The target is an HU family DNA-binding protein from Pseudomonas, one of the small proteins that bend and compact bacterial DNA. The site in question was a mostly helical surface, with a pair of acidic side chains set among hydrophobic and neutral polar ones, and the binder was a nanobody. Every structure and outcome here is a computed prediction, and none comes from an assay.

Target sequence, which may cover only one domain: MNKKELVSSVAKIANVEQKKARLVLDTLLECISTALVNGQKVTLVNFGTFESKQRAPRKGRNPRTGDIVHIPGVQGAKFTAGKGLKVTINS

Starting nanobody: QVQLQESGGGLVQAGGSLRLSCAASGRTSRIVVTGWFRQAPGTEREFVAAIFWYGGTTYYADSVKGRFTISIDKAKNTVYLQMNSLKPEDTAVYYCAAIELDPNGKVDEYWGQGTQVTVSS

The predicted pose of the binder on its target:
């Protein structure tokens, strides 16, 4: 199921226009993105939590030469399923 | 705090083109959406176009769809409105606006001072 199919299903089930359902979904995703860029979590009770994780920059050694190398940090996005979602999936 | 500065307005003949710029400064990482509104004398401010800051999705008023294009250059924190096939009814002051989401979930709205676009027949 892709984004277009999900929007269509949500619009039908919620009895709203597809354009409005798409706008709401795009706005939701943008708000989550903005929060994560700013180091905030987004918690949806009984569903899960979106959060960013940064791996710190560090120094390592080149195993061939022994030279110190800078390993830059990286930002990632993580979703952790909440209790309600885990129970539902395993029922 | 976000500050918005519009530029690129002016006088143009019908059928012509202009590109408006909206430069954002200050804390731009919290911007959710940036867009353009316009207001002609004696009318209410009306929506023109919007772009989501991170996702890049665009929305247009029906009256400008197919003629106007909104885009973003995040390296410059600048949103553009390319206005093609201009008509006299596009004459207005064009305002840039941004919506910010703070860490507590409060939504704040910021406006530029506006730039005049005049389309002569």
């Amino acid at each position: 199921m892709n984004k277009k199919e999900l929007v269509s299903s949500v619009a039908k089930i919620a009895n709203v226009e597809q354009k409005k359902a798409r706008l709401v979904l795009d706005t939701l995703l943008e708000c989550i993105s903005t929060a994560l860029v700013n180091g905030q979590k987004v918690t949806l009770v009984n569903f899960g939590t979106f959060e960013s994780k940064q791996r710190a920059p560090r120094k390592g050694r080149n195993p061939r030469t022994g030279d110190i190398v800078h390993i830059p940090g990286v930002q990632g996005a993580k979703f952790t399923a909440g209790k309600g979602l885990k129970v539902t999936i395993n029922s | 705090q976000v500050q918005l500065q519009e530029s690129g307005g002016g006088l143009v003949q019908a059928g012509g083109s202009l590109r408006l710029s909206c430069a954002a400064s200050g804390r731009t990482s919290r911007i959710v959406v940036t867009g353009w509104f316009r207001q002609a004398p004696g009318t209410e401010r009306e929506f023109v176009a919007a772009i989501f800051w991170y996702g890049g999705t665009t929305y247009y008023a029906d009256s400008v769809k197919g003629r106007f294009t909104i885009s973003i250059d995040k390296a410059k924190n600048t949103v553009y409105l390319q206005m093609n096939s201009l008509k006299p009814e596009d004459t207005a002051v064009y305002y840039c606006a941004a919506i910010e989401l703070d860490p507590n979930g409060k939504v704040d709205e910021y406006w530029g001072q506006g730039t005049q676009v005049t389309v002569s027949s």

Numbering runs sequentially along each chain, with no antibody scheme applied. The site centred on the target's helical stretch from R22 to N38, together with K3 and the loop residue Q40. In the starting model, CDR1 lay by the target's E30, T34 and N38, CDR2 spread from its L23 to its V37, and CDR3 reached its C31 and Q40.

At each step a script made several replacements in the parent, meaning the best design up to that point. All replacements were in the nanobody.

## Step 1: S29A, V32F

With S29A and V32F in CDR1, the variant scored below the starting design, which remained the parent. S29 had hydrogen-bonded to the target's N38 through both backbone and side chain, and V32 had rested against the target's E30 and T34. The variant could not be placed with confidence, so its contacts were unknown. Alanine lacks the hydroxyl, and phenylalanine may have been too large for the valine's space; either could have been responsible.

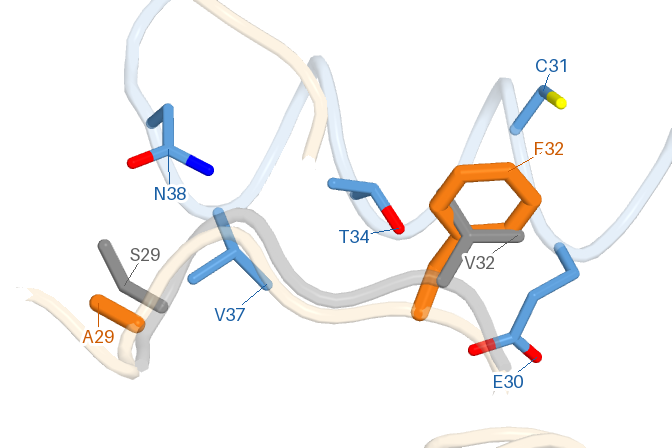
S29A and V32F laid onto the earlier design's pose near the target's E30, T34 and N38, with old side chains gray, new ones orange and target residues blue. Throughout, dashed lines are the polar contacts of just the one model drawn; the description keeps to bonds found in a majority of the models.

## Step 2: R30F, I31L, T57I

Predicted affinity rose with R30F and I31L in CDR1 and T57I in CDR2, and this variant became the parent. All three old residues had only grazed the target. Now F30 lay against the target's N38, the backbone of L31 hydrogen-bonded to the target's T34, and I57 packed against the target's D26. Leucine's side chain cannot hydrogen-bond, so its effect would have been indirect, perhaps letting the loop settle closer than the β-branched isoleucine allowed. The gain could not be divided among the three.

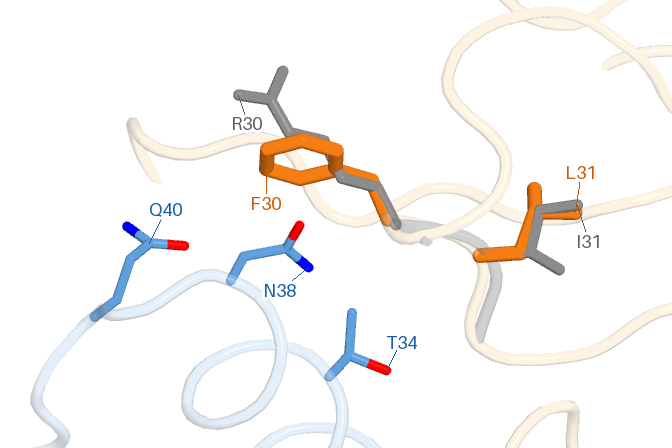
R30F and I31L beside the target's T34, N38 and Q40.

## Step 3: T28V, G55S

The combination of T28V in CDR1 and G55S in CDR2 ranked higher and was carried forward. Position 28 had no lasting contact before or after. S55 kept the glycine's backbone hydrogen bond to the target's E30 and added one from its hydroxyl, a natural partner for a carboxylate. The binder's V32 also came to rest on the target's C31. Serine offered the clearer explanation, although it was not tested alone.

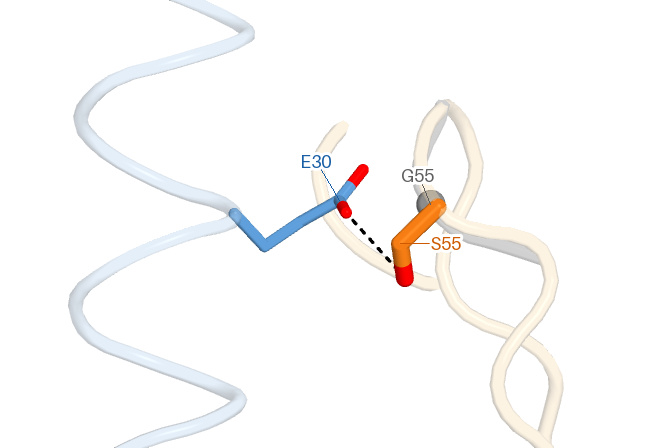
G55S next to the target's E30.

## Step 4: S29N, L31G, V32I, F52Y

S29N, L31G and V32I in CDR1, together with F52Y in CDR2, ranked far lower than the parent and were discarded. No reliable pose emerged. In the parent, these CDR1 residues had engaged the target from E30 to N38, while F52 covered its D26, T27 and E30. Glycine may have loosened the loop, or the modest extra bulk at the other positions may have crowded a close fit.

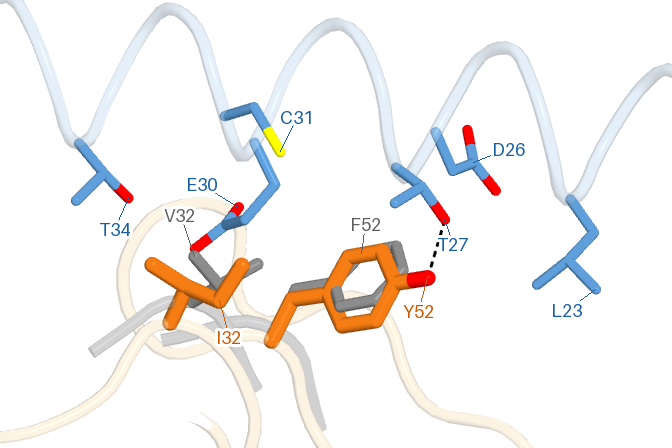
F52Y and V32I with the target's D26, T27, E30, C31 and T34.

## Step 5: F30R, L31I, I57S

F30R and L31I restored the original CDR1 residues, I57S shortened a CDR2 side chain, and predicted affinity fell sharply. The packing against the target's N38 and D26 and the backbone hydrogen bond to its T34 all faded to glancing contacts. This was nearly step 2 in reverse and supported the value of that set, which the parent kept.

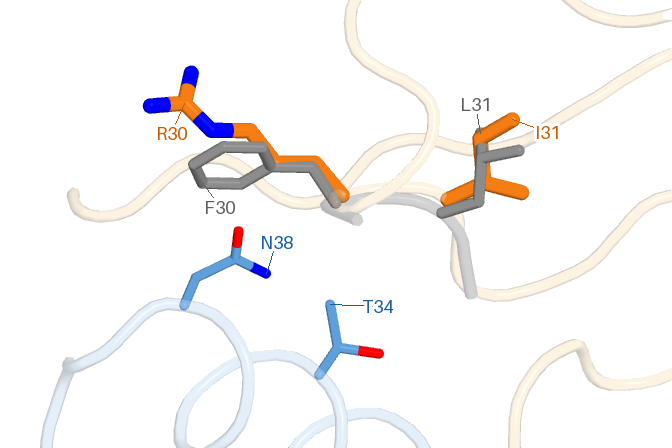
F30R and L31I near the target's T34 and N38.

## Step 6: F30S, K106S, D108P

A variant carrying F30S in CDR1 with K106S and D108P in CDR3 scored about level with the parent and did not displace it. S30 only brushed the target's T34 and N38, while neither CDR3 position held a steady contact before or after. The ring at position 30 therefore seemed dispensable, unless the CDR3 replacements had offset its loss.

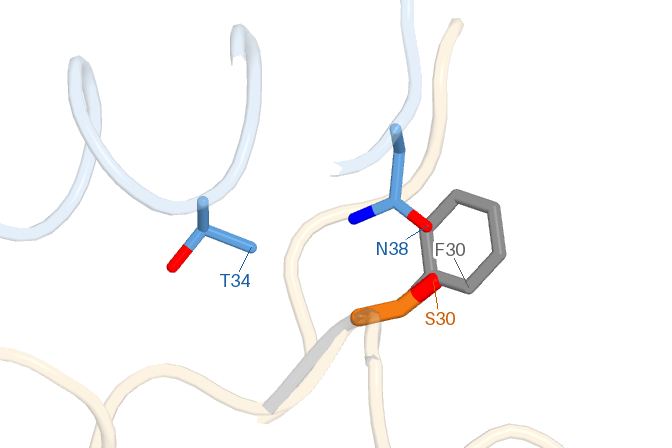
F30S alongside the target's T34 and N38.

## Step 7: S29N, V32Q, Y54V, Y59F

S29N and V32Q in CDR1, with Y54V and Y59F in CDR2, made a design far inferior by the score, and the parent stood. The model gave no trustworthy pose. Y54 had lain across the target's E30, T34 and V37, a surface that valine probably could not span. Y59F removed the hydroxyl that had bonded to the target's D26, V32Q made a packing residue polar, and S29N altered the partner of the target's N38. Any of these could have contributed.

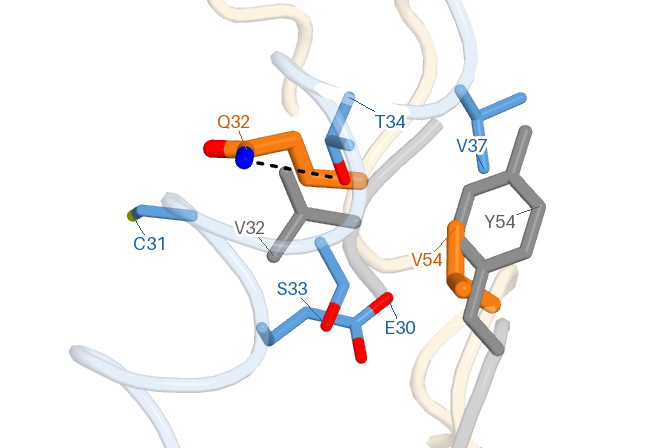
Y54V and V32Q with the target's E30, C31, T34 and V37.

## Step 8: S29R, F52R

Two arginines, S29R in CDR1 and F52R in CDR2, scored far below the parent and were dropped. The binder again had no dependable placement. Arginine might look suited to the target's D26 and E30, but F52 had met those residues by packing, and a flexible charged chain is probably a poor substitute for a flat ring. The loss of the small serine at the target's N38 was an equally possible cause.

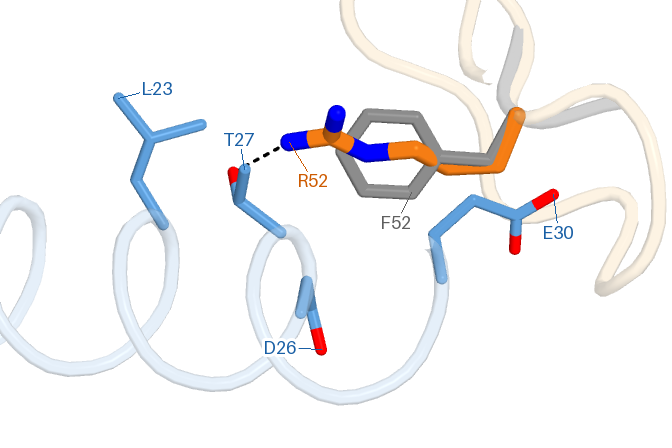
F52R by the target's L23, D26, T27 and E30.

## Step 9: F30G, L31I, I57D, K106S

Predicted affinity fell steeply with F30G and L31I in CDR1, I57D in CDR2 and K106S in CDR3, so none was kept. D57 put a negative charge close to the target's D26, where isoleucine had packed, and probably repelled it. G30 and I31 made only marginal contact, without the backbone bond to the target's T34. Position 106 stayed out of the interface, but the binder's P103 lost its contact with the target's Q40.

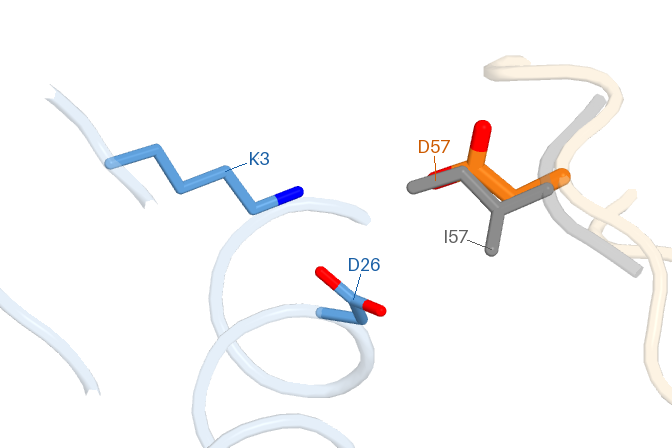
I57D with the target's K3 and D26.

## Step 10: F30R, L31I, S55G, I57T

Reverting CDR1 with F30R and L31I, and CDR2 with S55G and I57T, ranked far lower and left the parent in place. The contacts gained in step 2 receded, and position 55 held the target's E30 through its backbone alone. The variant differed from the start only by T28V, which suggested that this valine could not by itself account for the earlier progress.

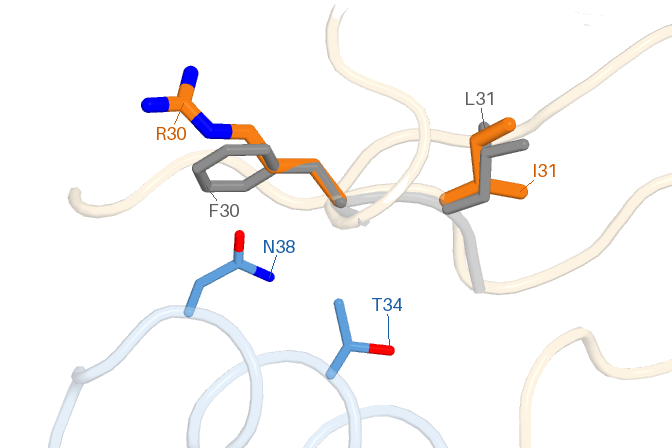
F30R and L31I shown against the target's T34 and N38.

## Step 11: S29A, L31F

The CDR1 pair S29A and L31F scored well below the parent, a large loss, and was set aside. A29 had no steady contact, having lost even the backbone bond to the target's N38. F31 merely skimmed the target's T34, and the binder's V32 came off the target's C31. Alanine and phenylalanine can both make backbone bonds, so their disappearance suggested that the loop had shifted.

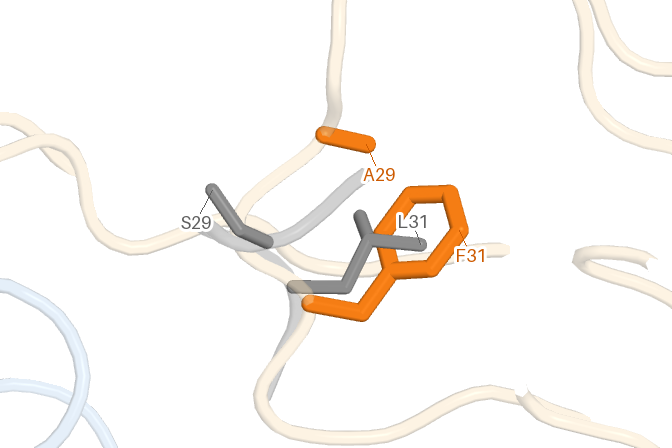
S29A and L31F, with the old binder laid onto the new pose and no target residue near enough to draw.

## Step 12: L31G, Y54D, I57L, L101V

L31G in CDR1, Y54D and I57L in CDR2, and L101V in CDR3 ranked far beneath the parent, which was retained. The pose was too uncertain to read. Y54D exchanged a ring lying on the target's E30 for a like charge, an obvious suspect. However, the variant also changed the residues that had met the target's T34, D26 and C31, so the cause remained open.

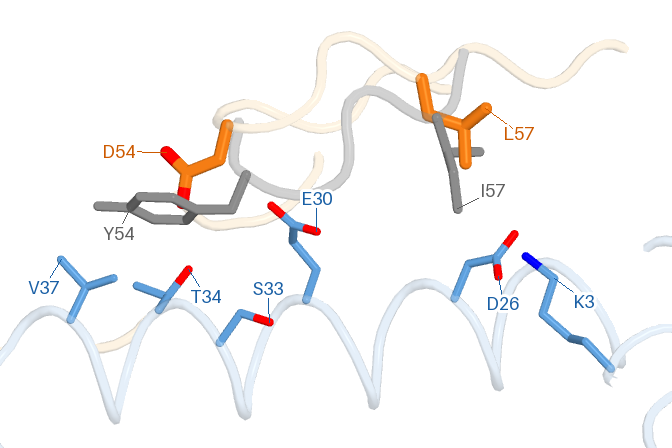
Y54D and I57L among the target's D26, E30, T34 and V37.

## Step 13: F52L, I57V, Y59F

Three conservative CDR2 replacements, F52L, I57V and Y59F, were inferior by the score and were not adopted. L52 still packed on the target's D26 and E30 but missed its T27, and V57 kept the contact with D26. F59 stayed on the target's L23 but could not hydrogen-bond to D26. The binder's framework K65 also came near the target's K19, a pairing of like charges seen at the start. Retaining most of the packing may explain why the loss was not larger.

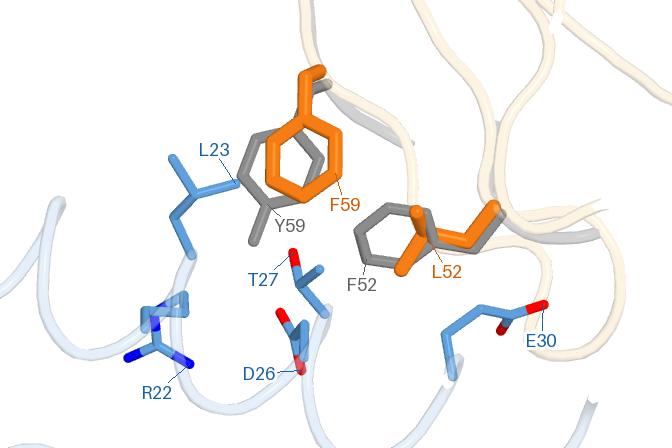
F52L and Y59F with the target's L23, D26, T27 and E30.

## Step 14: F30S, F52D, Y54W, P103Q

With F30S in CDR1, F52D and Y54W in CDR2, and P103Q in CDR3, predicted affinity dropped a long way, and the parent was unchanged. No convincing pose was found. F30S had been tolerated in step 6, which pointed toward the others. Aspartate in place of F52 would have faced the target's acidic D26 and E30, tryptophan may have overfilled the tyrosine's space, and glutamine displaced the proline that had rested on the target's Q40.

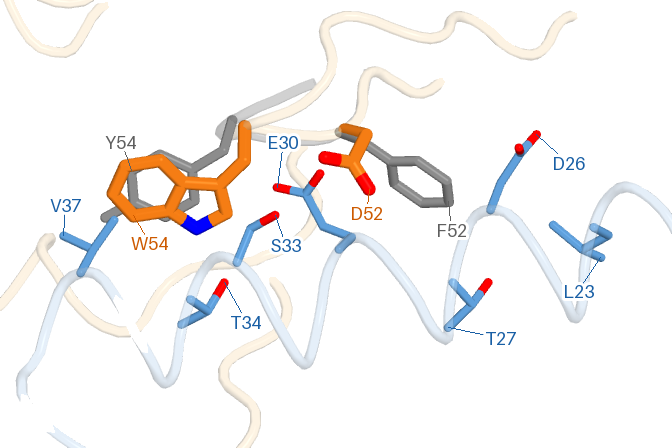
Y54W and F52D laid onto the earlier design's pose, near the target's D26, T27, E30, T34 and V37.

## Step 15: F30G, L31I, S55G

F30G and L31I in CDR1, plus S55G in CDR2, scored far below the parent and went no further. Positions 30 and 31 made only faint contact, the hydroxyl bond to the target's E30 was gone, and the binder's P103 left the target's Q40. I57 was still present, so it was evidently not sufficient. Every variant that restored I31 had lost the backbone bond to the target's T34 and fared much worse, which implicated that position without isolating it.

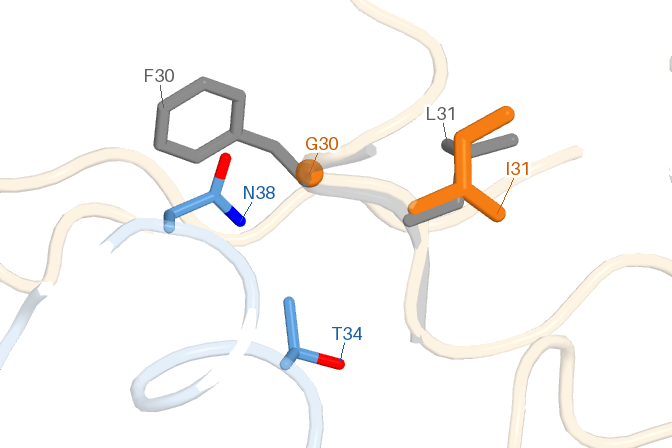
F30G and L31I close to the target's T34 and N38.

## Step 16: T34V, D102L, N104S, D108P

T34V in the binder's own CDR1, with D102L, N104S and D108P in CDR3, ranked higher and became the parent. None of the old residues had held a steady contact, and among the new ones only L102 reached the target, lightly touching its Q40. The contacts did not explain the gain. Removing two aspartates may have suited a site with acidic residues, or the loops may have been better shaped, but both ideas were conjecture.

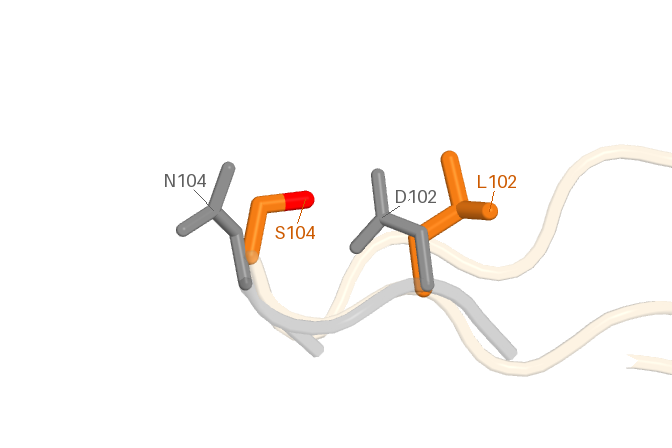
D102L and N104S, with no target residue close enough to be drawn.

## The resulting design

The design from step 16 was the best overall and ranked far higher than the start, with moderate confidence in its predicted interface. It carried T28V, R30F, I31L, T34V, G55S, T57I, D102L, N104S and D108P.

Final nanobody: QVQLQESGGGLVQAGGSLRLSCAASGRVSFLVVVGWFRQAPGTEREFVAAIFWYSGITYYADSVKGRFTISIDKAKNTVYLQMNSLKPEDTAVYYCAAIELLPSGKVPEYWGQGTQVTVSS

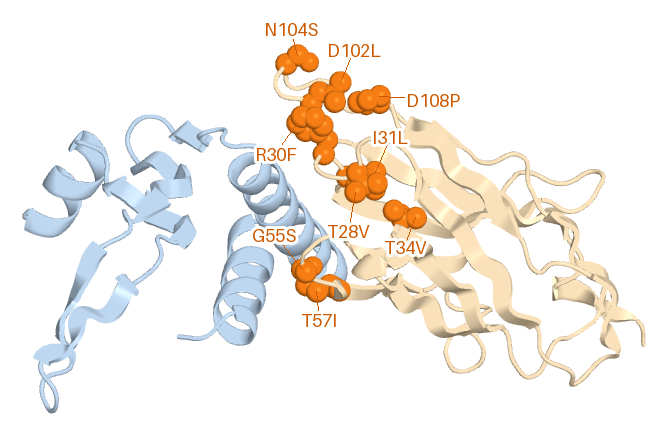
The whole final complex, with the target pale blue, the binder pale orange and side chains that differ from the start as orange spheres.

## What this target wants

The predictions favored a CDR2 that met the target's acidic D26 and E30 with neutral hydrogen-bond donors and close packing. E30 bonded to the backbones of the binder's W53, Y54 and S55 and to the S55 hydroxyl, while D26 took the hydroxyl of Y59. Around these bonds, the rings of the binder's F52, Y54 and Y59 and the aliphatic I57 covered the helix.

In CDR1, they favored a small hydroxyl at position 29 for the target's N38, leucine at 31 with its backbone bonded to the target's T34, and a compact valine at 32. The ring at 30 appeared less important. In CDR3, the nonpolar L101 and P103 rested on the target's C31 and Q40.

The predictions disfavored variants with aspartate at binder positions 52, 54 or 57, arginine at 29 or 52, or any tested departure from S29, L31, V32, F52, Y54 or Y59. Since replacements always came in groups, these preferences are firmer for the combinations than for any single residue.